User: What surface does this nanobody cover on its target, a GINS family protein of the DNA replication complex from Nitrosopumilaceae?
Target sequence: MENIKELIEEINSRKPKDYEKMSIKEVSNELHKVMEFEQMIVKKIKLFEDDHQEPDLIKYAKMIYKKIIERETSLIQETYLKKIDSQYLNS
Starting nanobody: QVQLVESGGGLVQAGGSLRLSCAASGFTVERFLMAWYRQAPGKEREWVAAIVGLGSPTKYADSVKGRFTISRDNAKNTVYLQMNSLKPEDTAVYYCYVLAAGHYWGQGTQVTVSA

Backbone model:
Amino acid sequence: MENIKELIEEINSRKPKDYEKMSIKEVSNELHKVMEFEQMIVKKIKLFEDDHQEPDLIKYAKMIYKKIIERETSLIQETYLKKIDSQYLNS
Amino acid sequence: QVQLVESGGGLVQAGGSLRLSCAASGFTVERFLMAWYRQAPGKEREWVAAIVGLGSPTKYADSVKGRFTISRDNAKNTVYLQMNSLKPEDTAVYYCYVLAAGHYWGQGTQVTVSA
Repeated sequence: MENIKELIEEINSRKPKDYEKMSIKEVSNELHKVMEFEQMIVKKIKLFEDDHQEPDLIKYAKMIYKKIIERETSLIQETYLKKIDSQYLNS
Repeated sequence: QVQLVESGGGLVQAGGSLRLSCAASGFTVERFLMAWYRQAPGKEREWVAAIVGLGSPTKYADSVKGRFTISRDNAKNTVYLQMNSLKPEDTAVYYCYVLAAGHYWGQGTQVTVSA
């Protein structure tokens, strides 16, 4: 079983992709991937809480994953909106 | 789990107005991109309007700009399409859409604009 420190490292290693270079289908699939990642994080944090792992690190992990997910989903949605308008106007 | 239920369609004379509602359950409308699409008989489904997340950037198809307004009420978990100055060309089934973990569609509501 992983521990909270390994989860924090996984969250912090995450980088946004260059969504501008993707097709609209690829961008929508990226949102699916971000939502799956969020679900996985939430489940692991709950397991580590129930296992009484380091409470301060749990609190930190909750803060950082929410910020990262919010930033990624916002970027993806703004890119999707840009592409739907461009596709409609240019095709 | 995700459900979108459209309402507010009907028959209206050209120049009239209608307000469509899309009641959502299984997710929070504030969090995700919501849109309206429409499909006239024998035509491809086309995008009409979209509203994105908190901060609420909106965009509209050129054919409806200045006449249609997309909005949402986060307390009611509902998205609206206010349609003014309706034309016979606006006759279609209107679909609510959300981009979340996947693509989700409502069942549609018929709008018919008579000359």

Advisor: It covers a helical face, running from the target's Ser28 to Glu38 and from Ile69 to Tyr88, where hydrophobic side chains mix with polar and acidic ones. Numbering is sequential along each chain, with no antibody scheme. All structures and binding effects here are computed, not measured, and may be mistaken.

User: What does Leu33Phe do? The nanobody's Leu33, in CDR1, rests against the target's Gln77, Tyr80 and Leu81, and its backbone hydrogen-bonds to Gln77.

Advisor: The modelled interaction gets much weaker, and the variant has no reliable pose. A rigid ring is probably too bulky for the space leucine fills.

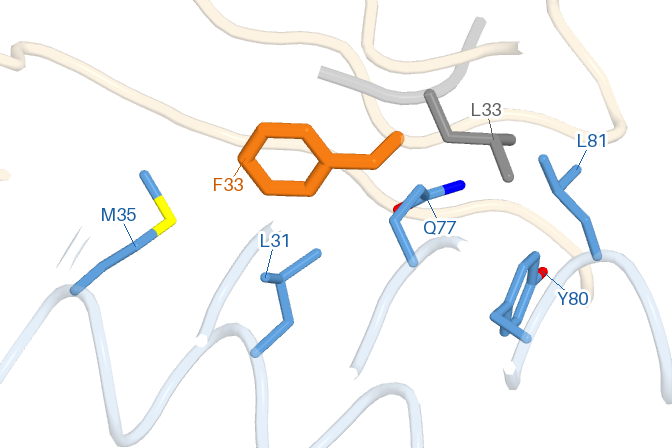
Leu33Phe near the target's Gln77, Tyr80 and Leu81, with the old side chain gray, the new one orange and target residues blue. The close-ups each come from a single predicted structure, whose polar contacts are dashed; the text follows the consensus of the predictions, so the two can differ.

User: And Val52Gly, in CDR2? The valine lies against the target's Gln77 and Leu81.

Advisor: That is a large predicted loss, with no dependable placement. Glycine likely leaves a gap and loosens the loop.

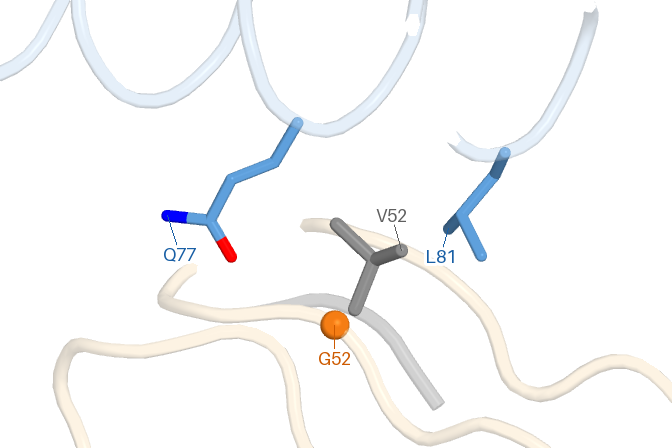
Val52Gly with the target's Gln77 and Leu81.

User: What about Leu54Tyr? This CDR2 leucine has no consistent contact with the target.

Advisor: Predicted binding is improved, making this variant the current lead. Tyr54 lies against the target's Glu70 and Thr73, although the nanobody's His103 loses its hydrogen bond to Ser28. The longer side chain seems to reach surface that leucine misses.

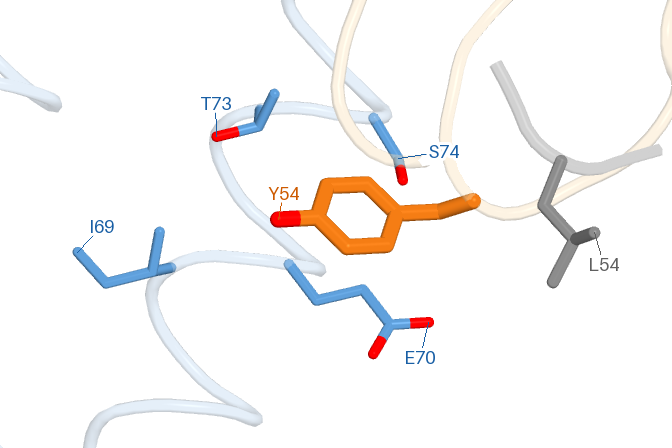
Leu54Tyr beside the target's Glu70 and Thr73.

User: How does Leu33Ala fare? In the current lead, Leu33 touches Gln77 and Leu81 and keeps its backbone bond.

Advisor: It is far inferior by the score, and its pose is uncertain. Alanine can make the same backbone bond, so lost side-chain packing is the likely cause.

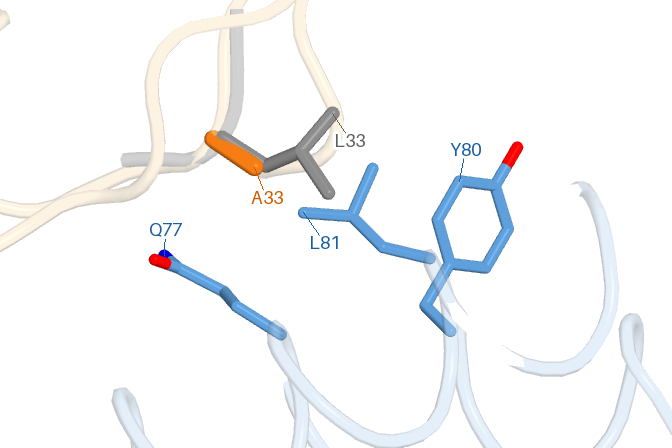
Leu33Ala with the target's Gln77, Tyr80 and Leu81.

User: Suppose Phe32Tyr and Val52Gln come together. Phe32, in CDR1, leans on the target's Met35, and Val52 on Gln77 and Leu81.

Advisor: Predicted binding is sharply reduced, and no trustworthy pose emerges. The added hydroxyl or the longer, polar glutamine could disturb the packing, but the pair doesn't reveal which.

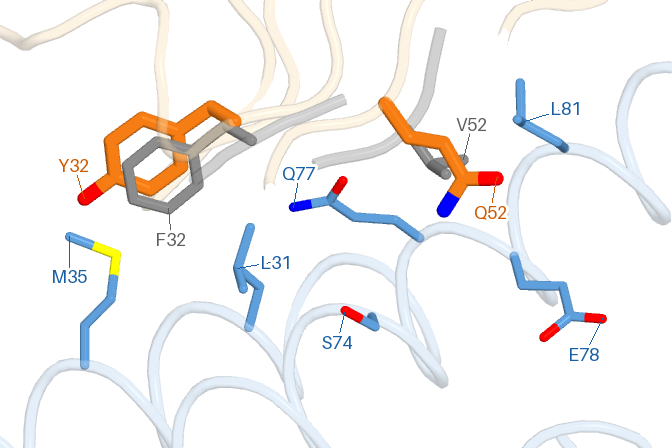
Phe32Tyr and Val52Gln near the target's Met35, Gln77 and Leu81.

User: What if Phe32Glu alone replaces that ring against Met35?

Advisor: The result is a large predicted loss, without a settled pose. A charged carboxylate is probably a poor partner for methionine's nonpolar side chain.

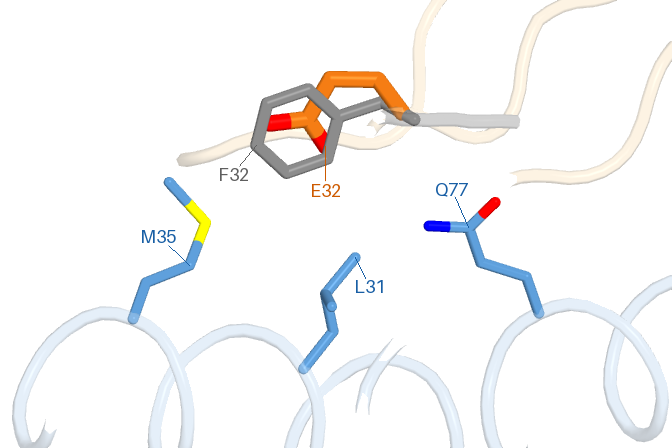
Phe32Glu laid onto the earlier design's pose, near the target's Leu31, Met35 and Gln77.

User: In CDR3, Leu99 nestles against the target's Ser28, Leu31 and Tyr80. What does Leu99Phe do?

Advisor: The modelled interaction gets far weaker, and the nanobody cannot be placed reliably. Both residues are hydrophobic, so size or shape is the likely problem.

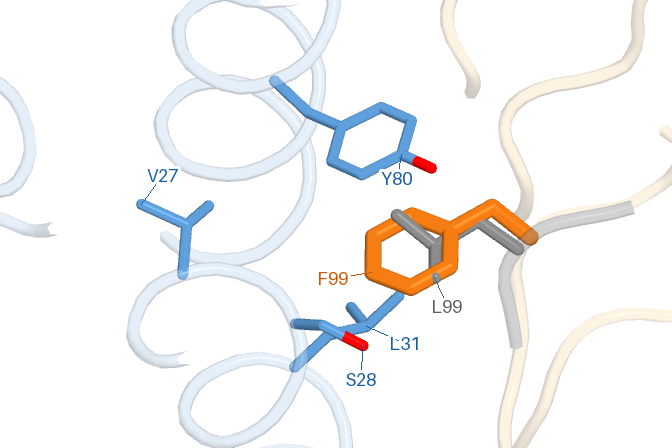
Leu99Phe among the target's Ser28, Leu31 and Tyr80.

User: How about Tyr54Phe, which removes the hydroxyl from the ring touching Glu70 and Thr73?

Advisor: Predicted binding is essentially unchanged, and the current lead keeps tyrosine. Phe54 still meets Glu70 but not Thr73, suggesting that the hydroxyl and that contact add little.

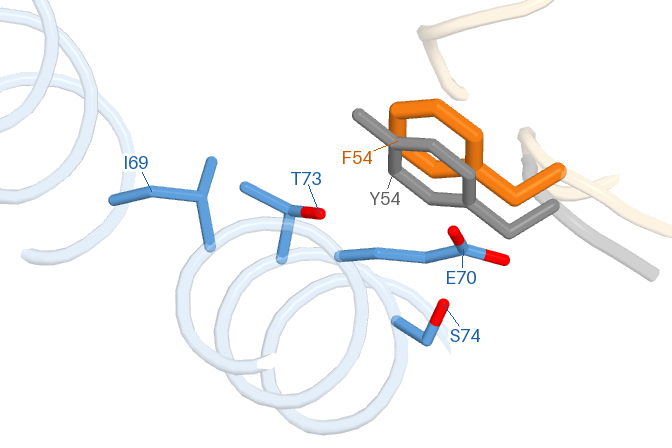
Tyr54Phe beside the target's Glu70 and Thr73.

User: And Ala101Leu? This CDR3 alanine touches the target's Met35, and its backbone hydrogen-bonds to His32.

Advisor: The two are about level by the score, so alanine stays. Leu101 keeps those contacts and also packs against His32. There seems to be room here, but little reward for filling it.

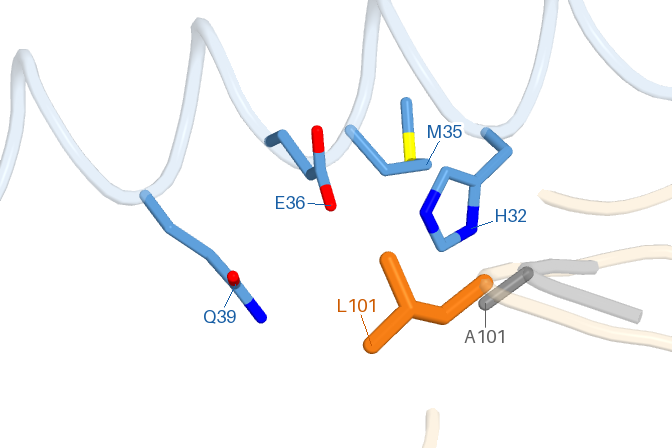
Ala101Leu near the target's His32 and Met35.

User: What happens with Leu33Gln, at the residue lying against Gln77 and Leu81?

Advisor: Predicted binding is greatly reduced, with no credible pose. Glutamine is near leucine in size but polar. Taken with phenylalanine and alanine, this suggests the site needs both leucine's shape and its hydrophobicity.

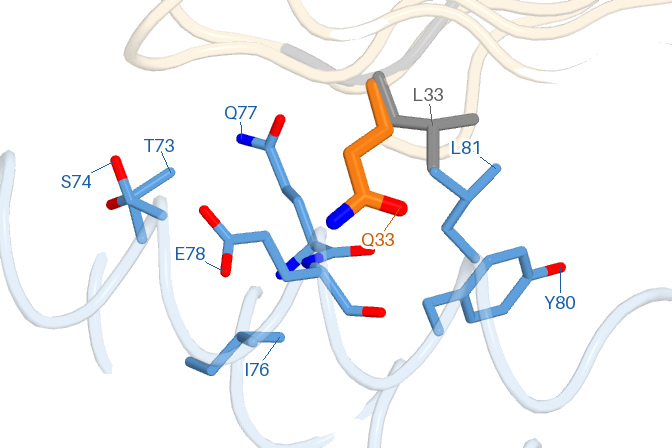
Leu33Gln laid onto the earlier design's pose, near the target's Gln77, Tyr80 and Leu81.

User: Take Tyr54Gln with Ala100Met. Tyr54 contacts Glu70 and Thr73, while Ala100, in CDR3, only grazes the target's Leu31 and Met35.

Advisor: This variant is inferior by the score and is set aside. Met100 packs against Met35, but Gln54 merely brushes Glu70 and Ser74. Lost packing at 54 may be responsible, though neither edit is isolated.

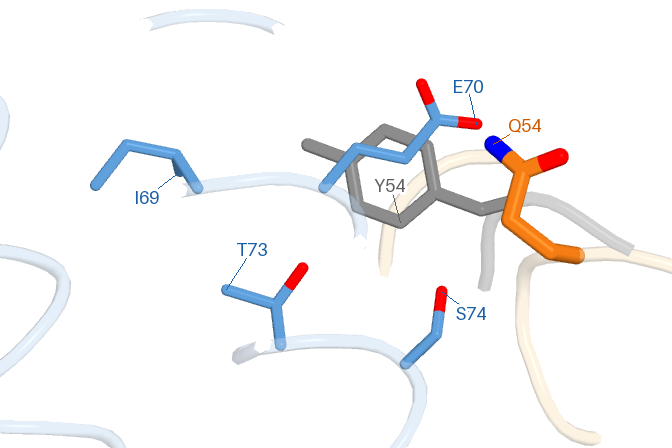
Tyr54Gln near the target's Glu70, Thr73 and Ser74.

User: What about Val52Thr with Pro57Ile? Val52 touches Gln77 and Leu81, and Pro57, also in CDR2, makes only faint contact with the target's Glu78 and Leu81.

Advisor: The pair brings a predicted gain, and both edits join the current lead. Ile57 packs against Glu78 and Leu81, while Thr52 retains only Gln77, and Leu33's backbone bond to Gln77 drops out. Threonine preserves valine's branched shape and isoleucine may cover Leu81 better, but the credit can't be divided.

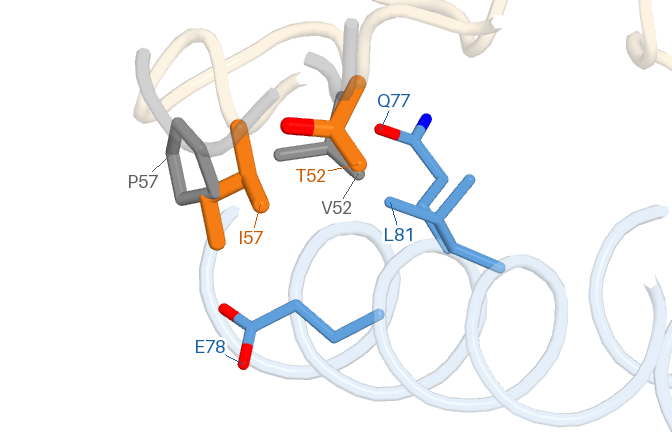
Val52Thr and Pro57Ile with the target's Gln77, Glu78 and Leu81.

User: How does Gly55Thr fare? That CDR2 glycine has no lasting target contact.

Advisor: The modelled interaction gets stronger, so Thr55 is carried forward. It hydrogen-bonds to the target's Glu78, Leu33 regains its bond to Gln77, and Tyr54 picks up Thr73 again. A hydroxyl suits a carboxylate, and replacing glycine may also steady the loop.

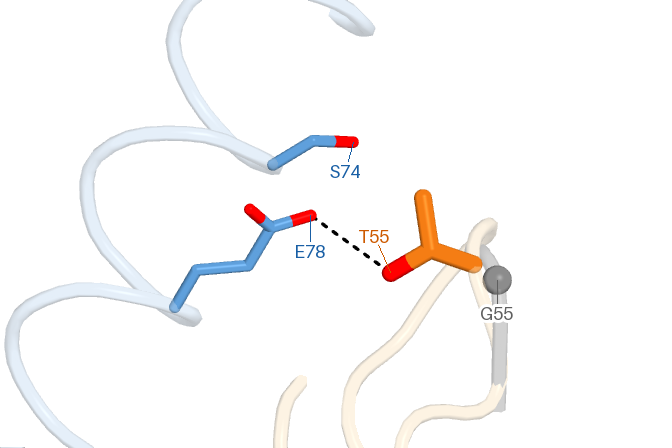
Gly55Thr near the target's Ser74 and Glu78.

User: And Lys59Tyr? This CDR2 lysine lies along the target's Leu81 and Asp85, forming a salt bridge with Asp85.

Advisor: A large predicted loss follows, and the pose becomes unreliable. Tyrosine cannot supply the positive charge, and its ring may fit poorly where a flexible chain lay.

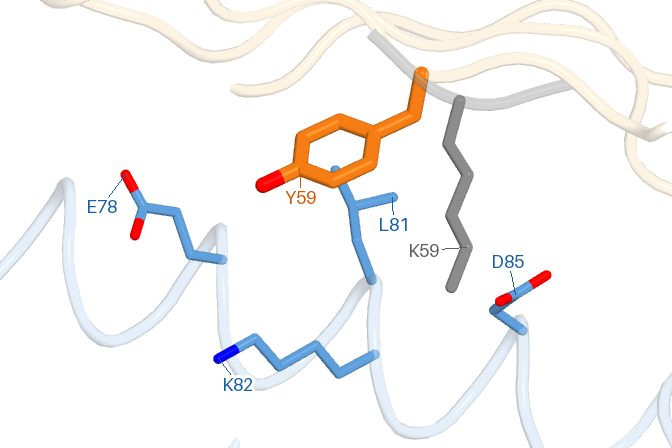
Lys59Tyr near the target's Leu81 and Asp85.

User: What does Tyr54Arg do in place of the ring against Glu70 and Thr73?

Advisor: Predicted binding is about the same, and Tyr54 remains. Arg54 packs against Glu70 and forms a salt bridge with it, but misses Thr73. The nanobody's Lys59 adds hydrogen bonds to the backbone of Leu81 and Lys82. These contacts bring no clear advantage, perhaps because exposed polar groups already pair well with water.

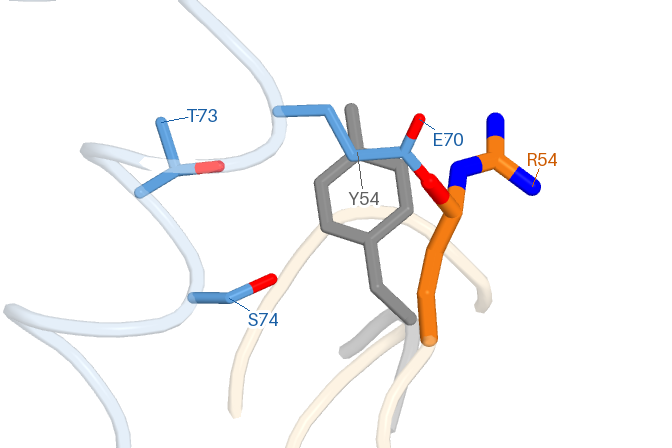
Tyr54Arg beside the target's Glu70 and Thr73.

User: How about Arg31Pro? This CDR1 arginine has a salt bridge to the target's Glu38 and a backbone hydrogen bond to Gln77.

Advisor: It is far inferior to the current lead by the score. Pro31 keeps the backbone bond, but the salt bridge goes. So do Leu33's bond to Gln77, Tyr54's contact with Thr73 and Thr55's bond to Glu78. Lost charge and proline's constrained backbone may together shift the binder.

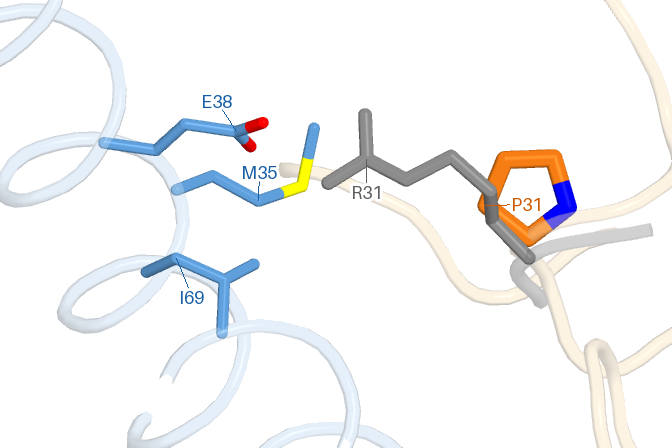
Arg31Pro near the target's Met35 and Glu38.

User: Which design comes out best overall?

Advisor: The one carrying Val52Thr, Leu54Tyr, Gly55Thr and Pro57Ile, all in CDR2. Its predicted binding is greatly improved over the start, and its interface is modelled with confidence.
Final nanobody: QVQLVESGGGLVQAGGSLRLSCAASGFTVERFLMAWYRQAPGKEREWVAAITGYTSITKYADSVKGRFTISRDNAKNTVYLQMNSLKPEDTAVYYCYVLAAGHYWGQGTQVTVSA

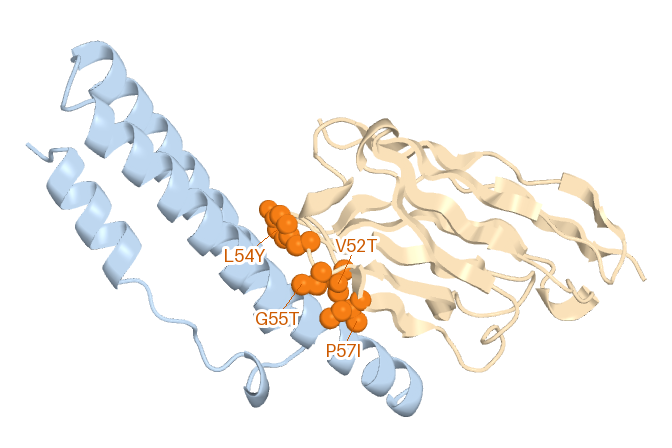
The whole final complex, with the target pale blue, the binder pale orange and side chains that differ from the start as orange spheres.

User: What does this target want from a binder?

Advisor: The predictions favor a closely fitted hydrophobic core: the binder's Leu33 against the target's Gln77, Tyr80 and Leu81, Leu99 against Ser28, Leu31 and Tyr80, and Phe32 against Met35. On either side, they favor Arg31 and Lys59 pairing with the target's Glu38 and Asp85. The binder's Trp47, Tyr97 and His103 also make contacts, but no variant tests them.

In CDR2, they favor a small branched residue at 52 against Gln77, with threonine there accompanied by Ile57 against Glu78 and Leu81. A hydroxyl at 55 suits Glu78, and a large side chain at 54 reaches Glu70, with tyrosine, phenylalanine and arginine faring alike. Position 101 accepts alanine or leucine.

They argue against phenylalanine at 33 or 99, a smaller or polar residue at 33, glutamate at 32, glycine at 52, proline at 31 and tyrosine at 59.